# Binder design against phosphomevalonate dehydratase

The target was phosphomevalonate dehydratase from a Nitrososphaerota archaeon.

Target sequence: MAAQEARLRCGDDKFSEIGRNRLLGRRGEDSVQADRGDSGGGNELTKVLYFKGRVLLEGRAKGEALVTRRAFTFAHGVEPSTGVVTDVRSDLMGESVREKVLFFPFGKGSTTGAAWFLETVRVGNGPAAVLTQTAETMVVTGAVLGEILYGRRIPVMTDFPTTMAEVIRTGDLITVETKDRQVSVTRENDD

Starting minibinder: MSFLTKTDMEKAIALIEFVEENRGDPDNREQFVDFFVERFGMPEEKAEKVVDKLLDYFRRLSKQ

This is the structural model for those sequences.
């Protein structure tokens, strides 16, 4: 499936200026590794892949992936009282972000999006974690405030490689561990 | 108290707008504290702690 690239020209200008960094001093190579699928000799094979990213907000999370390959924003597009995506132009319309590990490549970089994210988090309907390819100011500001004001910690990681975007699917089980700068993607073999 | 009478979305919008307008000025501490005291109705001592955490977080993020 070819994802439409919805590249808004400056989705995250302010945060990109702050977040462009030399996090480790060496290039953060993506790490696509098929780890042992520990189902043993059964008929079905569980695939586990690991990816490294950059940690923007620390934490641990586990949940089903909710994945889009288009620009994503909460602004006017997620109902805070339910966490459901209501933007009819989104390929996630009708899905709830609540307790999901939300993956999107980049945001639309608006204060309105940050406010909608924060309100969704405040009421308890925010995602379990946010994973992106490009750092997103909306998510970072909202997540920081959500933790400081409401005690709702949501890990945020970014700089995931295109190879992860090509592999990850809605419904995959994602485990996020920021102490290792790592996520795991687990999928049951569906033969 | 009076801030509590606004809708929750209006509060979120005001908060994000204030934070984004002022996060880049290292001399903003007093303005942030005043915002939380006046707009959120926080006791001043609590507002100072919240603001110090918030500004420290943004400072650490700018170093990444």
């Amino acid at each position: 499936m070819a994802a439409q690239e919805a590249r808004l020209r400056c989705g995250d200008d302010k945060f990109s200026e702050i977040g462009r960094n030399r996090l480790l001093g060496r290039r953060g190579e993506d790490s696509v590794q098929a780890d042992r699928g520990d189902s043993g000799g059964g008929n079905e094979l569980t695939k586990v892949l690991y990816f490294k990213g950059r940690v923007l907000l620390e934490g641990r999370a586990k949940g089903e992936a909710l994945v889009t390959r288009r620009a994503f924003t909460f602004a006017h597009g997620v109902e805070p009282s339910t966490g459901v995506v209501t933007d009819v132009r989104s390929d996630l319309m009708g899905e709830s972000v609540r307790e999901k590990v939300l993956f999107f490549p980049f945001g639309k970089g608006s204060t309105t999006g940050a406010a909608w994210f924060l309100e969704t988090v405040r009421v308890g309907n925010g995602p379990a974690a946010v994973l992106t390819q490009t750092a997103e100011t909306m998510v970072v500001t909202g997540a920081v405030l959500g933790e400081i004001l409401y005690g709702r910690r949501i890990p945020v990681m970014t700089d995931f490689p295109t190879t992860m975007a090509e592999v990850i699917r809605t419904g995959d089980l994602i485990t996020v561990e920021t102490k290792d700068r790592q996520v795991s993607v687990t999928r049951e073999n569906d033969d | 108290m009076s801030f509590l009478t606004k809708t929750d979305m209006e509060k979120a919008i005001a908060l994000i707008e204030f934070v984004e307008e002022n996060r880049g000025d290292p001399d903003n501490r007093e303005q942030f504290v005043d915002f939380f005291v006046e707009r959120f109705g926080m006791p001043e001592e609590k507002a100072e702690k919240v603001v110090d955490k918030l500004l420290d977080y943004f400072r650490r993020l700018s170093k990444q």

All structures and shifts in binding were computational predictions, unconfirmed by measurement.

## Variant 1

Helix 1 changed D to N at position 8; helix 3 changed Y to L at position 57, L to F at position 61 and S to A at position 62. D8 had formed a salt bridge with target R122, Y57 touched target V144 and I148, and L61 met target L56.

The predicted result was a setback. F61 added target V140, but neutral N8 lost the salt bridge and L57 offered no aromatic ring. Either loss may have mattered.

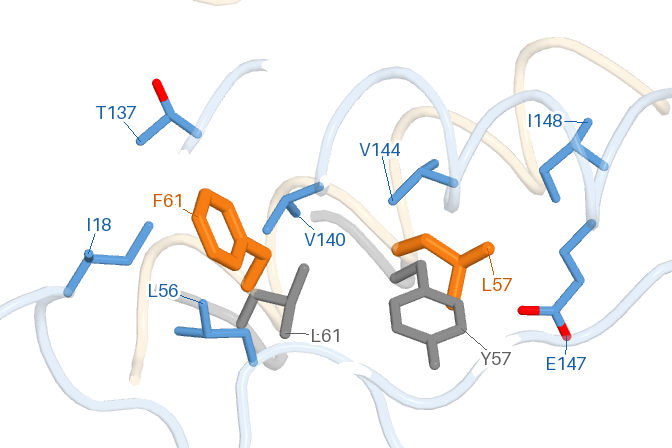
Y57L and L61F near target L56, V140, V144 and I148, with old side chains gray, new ones orange and target residues blue. Dashes in these pictures mark polar contacts in a single prediction; only those that persist from model to model count as bonds in the text.

## Variant 2

Helix 1 changed D to Q at position 8, A to H at position 12 and I to V at position 16; helix 3 changed V to S at position 51. D8 had paired with target R122 beside the like-charged E119. A12 touched only target A115, and I16 met target T111, A114, A115 and L118.

The changes seemed to help predicted binding and became the working design. H12 reached target L118, E119, R122 and Y150, hydrogen-bonding to E119 and Y150. Q8 also bonded to Y150, while V16 gave up L118. Fuller packing and relief of charge repulsion plausibly contributed.

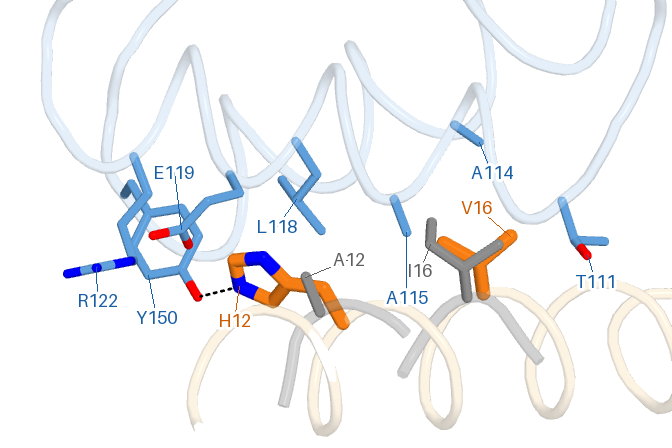
I16V and A12H beside target A115, L118, E119 and Y150.

## Variant 3

The changes were I to L at position 13, V to I at position 19, E to M at position 20 and L to V at position 61. I13 had touched target A115, and E20 hydrogen-bonded to target T141. V19 and L61 made only glancing contact.

Predicted affinity fell sharply. L13 added target T112 and I19 settled against target L145, but M20 and the binder's R23 made no hydrogen bond to T141. Extra hydrophobic contact apparently could not replace that polar pairing.

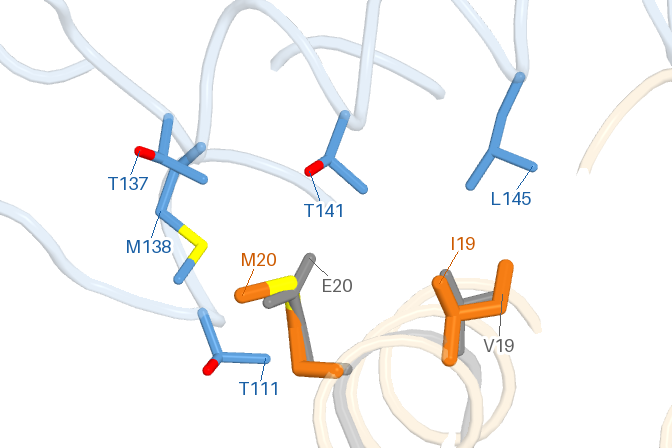
E20M and V19I near target M138, T141 and L145.

## Variant 4

This variant changed M to L at position 9, V to I at position 50, Y to F at position 57 and Q to E at position 64. M9 had touched target A115, W116 and E119, and V50 target I148. Y57 hydrogen-bonded to target E147, while the terminal Q64 only skimmed the surface.

Modelled binding was about equivalent, so the working design stayed. F57 lost the hydrogen bond but still lay against target L57 and V144, suggesting that the ring mattered more than the hydroxyl.

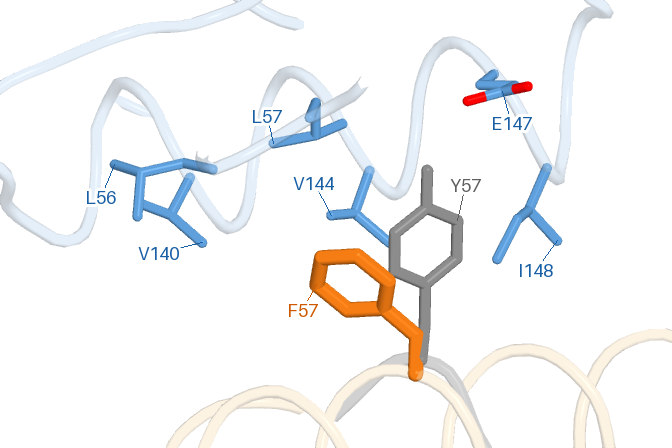
Y57F among target L57, V144, E147 and I148.

## Variant 5

Across all three helices, the changes were L to F at position 15, F to L at position 36, L to V at position 54 and Y to T at position 57. The old residues had covered a hydrophobic target patch: L15 on L145, F36 on L149, L54 on L145 and I148, and Y57 on L57, V144 and I148.

The variant came out behind in the prediction. F15 gained target L149, but L36 lost contact, V54 kept only I148 and T57 only V144. The smaller side chains probably left the patch underfilled.

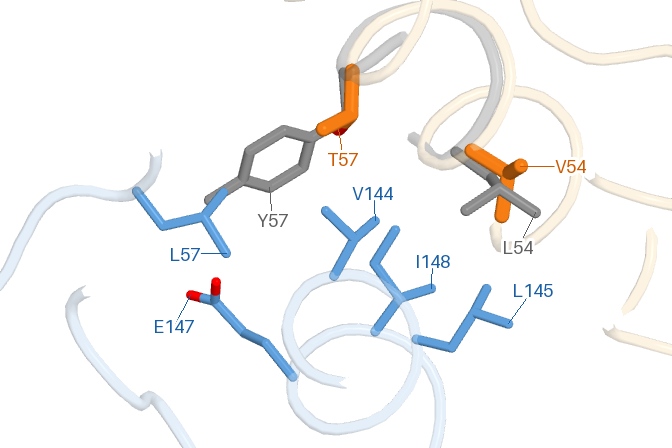
Y57T and L54V facing target V144, L145 and I148.

## Variant 6

Helix 1 changed V to I at position 16 and V to I at position 19; helix 2 changed F to Y at position 36 and F to K at position 40. V16 had rested on target T111, A114 and A115, and F36 on target L149. V19 and F40 only brushed the target.

The modelled complex appeared much less stable. I16 gained target T141 and I19 target L145, but Y36 left L149 and K40 made no lasting contact. Added polarity beside the hydrophobic patch may have been costly.

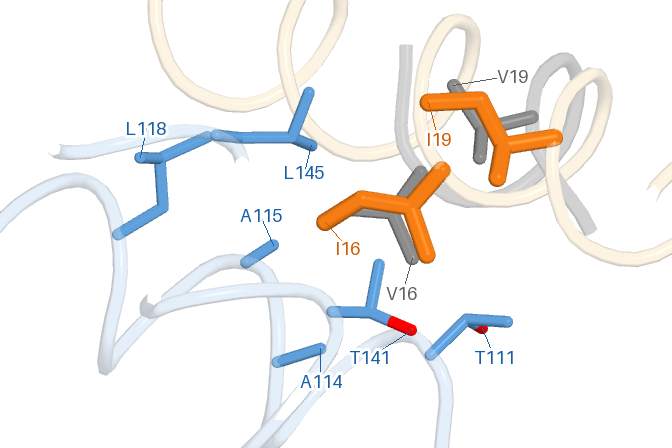
V16I and V19I near target A114, T141 and L145.

## Variant 7

The changes were M to H at position 1, Q to R at position 8, M to W at position 9 and F to Y at position 36. M1 had grazed target E79, Q8 hydrogen-bonded to target Y150, M9 met target A115, W116 and E119, and F36 touched target L149.

The prediction was a large setback. R8 lost the hydrogen bond and put positive charge beside target R122, a likely repulsion. W9 traded target E119 for T112, and Y36 again left L149.

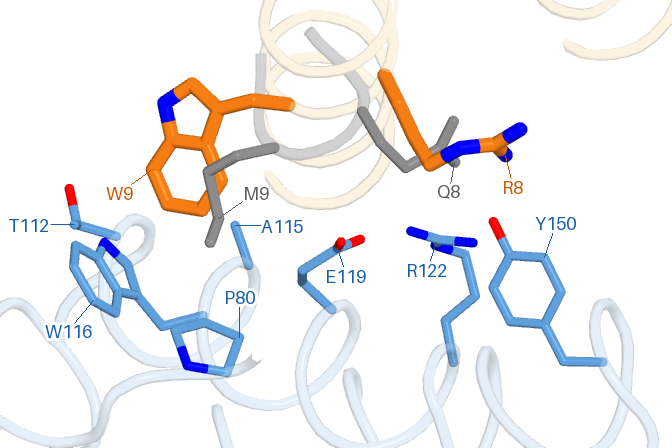
M9W and Q8R near target W116, E119 and R122.

## Variant 8

This variant changed L to Y at position 15, V to L at position 50, L to H at position 54 and F to Y at position 58. All four old residues had faced one target helix: L15 at L145, V50 at I148, L54 at both, and F58 at T141 and V144.

The changes seemed to hurt predicted binding badly. The binder shifted, and both Y15 and H54 left target L145. Y58 hydrogen-bonded to T141 but left V144. Polar groups probably suited this greasy surface poorly.

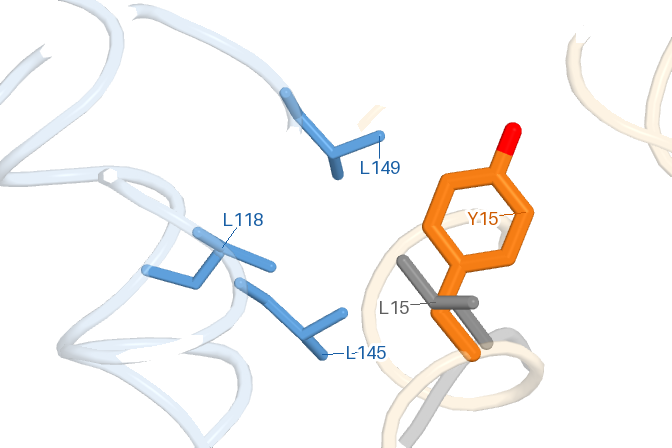
L15Y beside target L118, L145 and L149.

## Variant 9

The changes were V to A at position 16, E to K at position 17, R to Q at position 23 and Y to G at position 57. V16 and E17 had touched target T111, and R23, in the loop after helix 1, hydrogen-bonded to target T141. Y57 covered target L57, V144 and I148.

Predicted affinity dropped steeply. The binder moved, A16 lost T111, Q23 bonded to target T137 instead, and G57 had almost no contact. Glycine probably both emptied the ring's site and weakened helix 3.

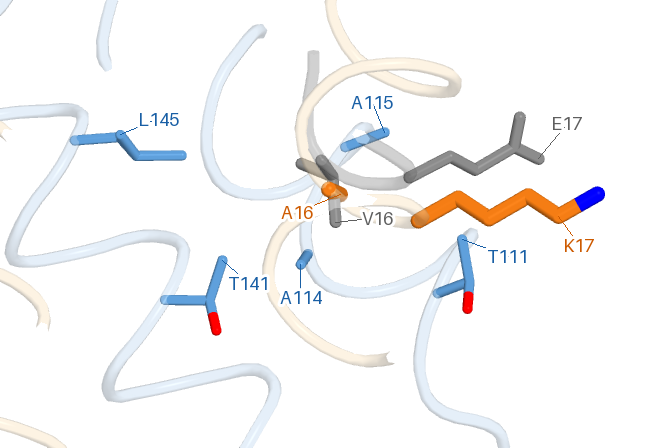
V16A and E17K near target T111, A114 and A115.

## Variant 10

This variant changed A to E at position 14, F to T at position 35, V to I at position 50 and D to G at position 56. Only V50 had steadily touched the target, at I148.

The changes produced looser predicted binding. I50 added target L149, as it had in the neutral variant 4, while the binder's F58 lost target V144. The contacts explained little; T35 or G56 may have destabilized the binder's helices.

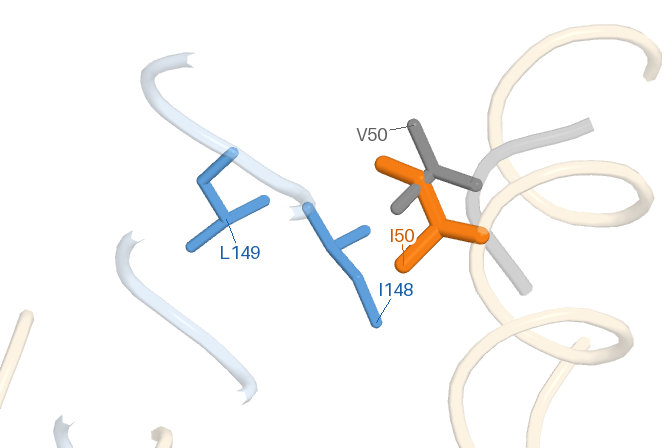
V50I beside target I148 and L149.

## Variant 11

The changes were M to I at position 9, H to Y at position 12, L to V at position 15 and K to Q at position 53. M9 had touched target A115, W116 and E119, and H12 hydrogen-bonded to target E119 and Y150. L15 met target L145, and K53 target I148.

The prediction put this variant behind the working design. Y12 kept its neighbors but lost the E119 bond, and I9 and the binder's V16 both left A115. Poorer seating of helix 1 was a possible cause.

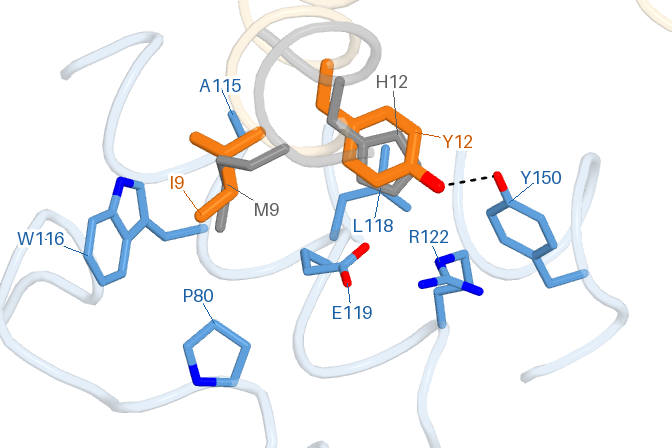
H12Y and M9I near target A115, W116, E119 and Y150.

## Variant 12

Helix 1 changed F to Y at position 3, L to E at position 4 and M to L at position 9; helix 3 changed K to Q at position 49. Only M9 had made steady contact, with target A115, W116 and E119.

The modelled complex appeared more stable, and this became the working design. L9 kept W116 and E119, while E4 lightly approached target R122. Charge attraction may have helped, but the contacts did not clearly explain the gain, and L9 had also appeared in the neutral variant 4.

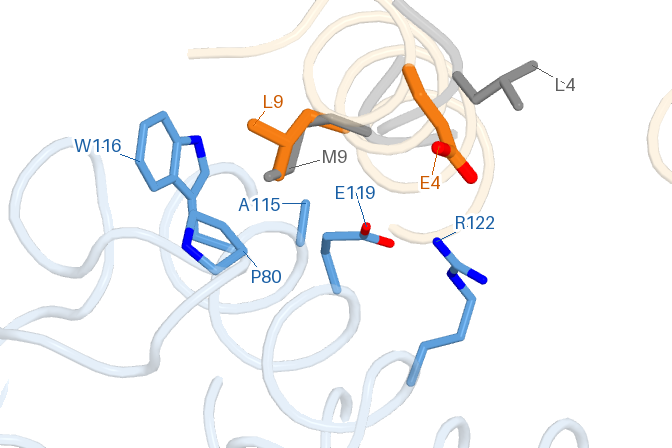
M9L and L4E near target W116, E119 and R122.

## Variant 13

The changes were E to R at position 4, R to V at position 23, L to E at position 54 and Y to H at position 57. E4 had grazed target R122 and R23 bonded to target T141. L54 covered target L145 and I148, and Y57 target L57, V144 and I148.

The predicted setback was large. The binder shifted, R4 and V23 made no steady contact, E54 lost L145, and H57 scarcely reached the target. Placing a carboxylate against the hydrophobic patch was probably expensive.

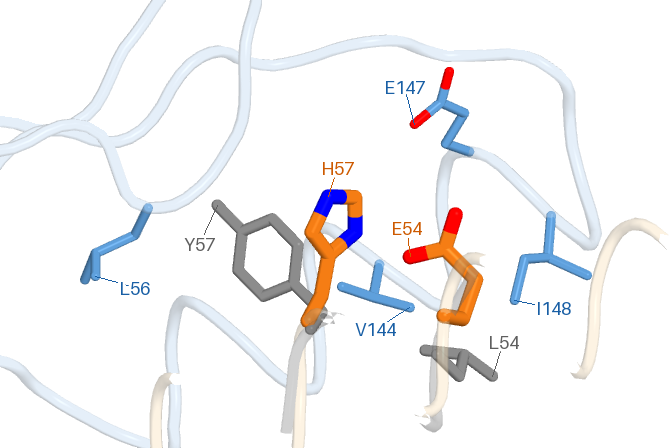
Y57H and L54E near target V144 and I148, with the old binder overlaid on the new pose.

## Variant 14

This variant changed M to Y at position 1, T to S at position 5, F to M at position 36 and F to Y at position 58. The old residues had touched target W116, P80, L149 and V144, respectively.

The changes appeared to hurt predicted binding severely. Y1 moved to target S81, and M36 lost contact. S5 and Y58 hydrogen-bonded to target E119 and T141, respectively, but those bonds apparently did not repay the lost hydrophobic packing.

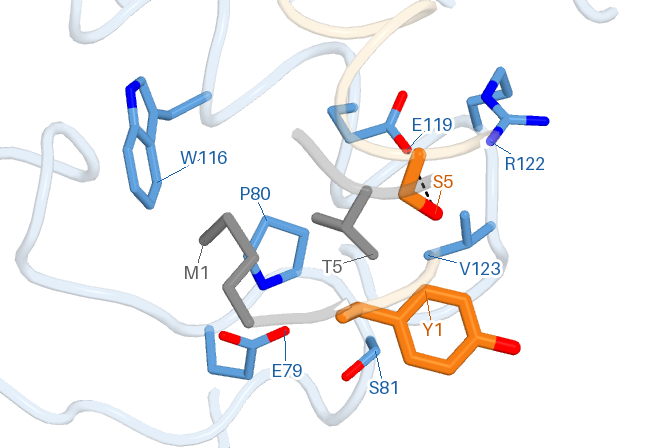
T5S and M1Y near target P80, S81, W116 and E119.

## Variant 15

The changes were H to M at position 12, F to I at position 40, L to I at position 54 and L to I at position 61. H12 had contacted target A115, L118, E119, R122 and Y150, hydrogen-bonding to the last. L54 covered target L145 and I148, while F40 and L61 were peripheral.

Predicted affinity stayed about level, and the changes were not kept. M12 and I54 preserved the packing. M12 made no hydrogen bond, suggesting that filling this site mattered more than bonding within it.

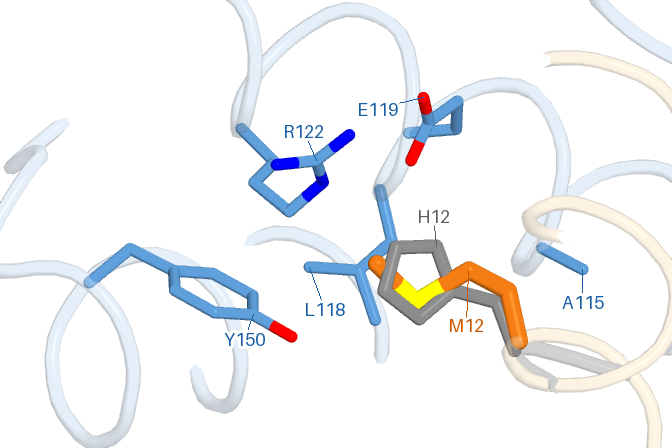
H12M among target A115, L118, E119, R122 and Y150.

## Variant 16

This variant changed H to W at position 12, V to L at position 16, E to T at position 20 and F to N at position 58. H12 and V16 had flanked target A115, E20 bonded to target T141, and F58 touched target V144.

The changes produced much looser predicted binding. W12 reached target L149, which the binder's F36 lost, and L16 spread to target M138, T141 and L145. T20 lost the hydrogen bond and N58 lost contact. Crowding and these losses may both have contributed.

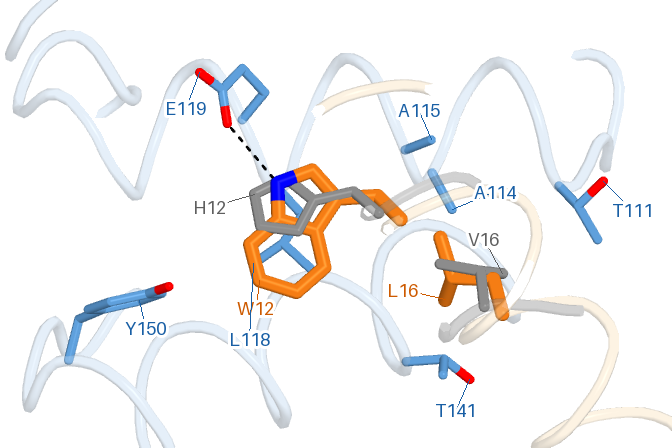
H12W and V16L near target A115, L118, T141 and Y150.

## What the predictions favored

The best design was variant 12, which also carried the changes of variant 2. It had a confidently modelled interface and was predicted to bind far better than the start.

Final sequence: MSYETKTQLEKHIALVEFVEENRGDPDNREQFVDFFVERFGMPEEKAEQVSDKLLDYFRRLSKQ

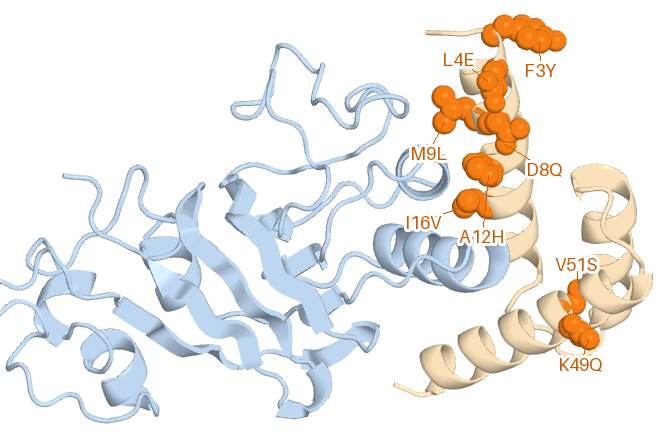
The final complex, with the target pale blue, the binder pale orange and side chains that differ from the start as orange spheres.

Every variant combined changes, so these preferences remained inferences. On helix 1, the predictions favored neutral Q8 beside target E119 and R122, L or M at position 9 against target W116, and a medium-sized H or M at position 12 between target A115 and Y150. They also favored compact V16 against target A114 and A115, and E20 hydrogen-bonded to target T141. The binder's R23 bonded there too, although neutral variants lost that bond.

Target V144, L145, I148 and L149 called for hydrophobic cover from the binder: L15, F36, L or I at position 54, Y or F at position 57, and F58. Every variant replacing L15, V16, E20, F36 or F58 of the working design fared worse.

The predictions argued against positive charge near target R122, larger rings at position 12, small side chains at position 57, polar groups at positions 36, 54 and 58, and glycine within helix 3.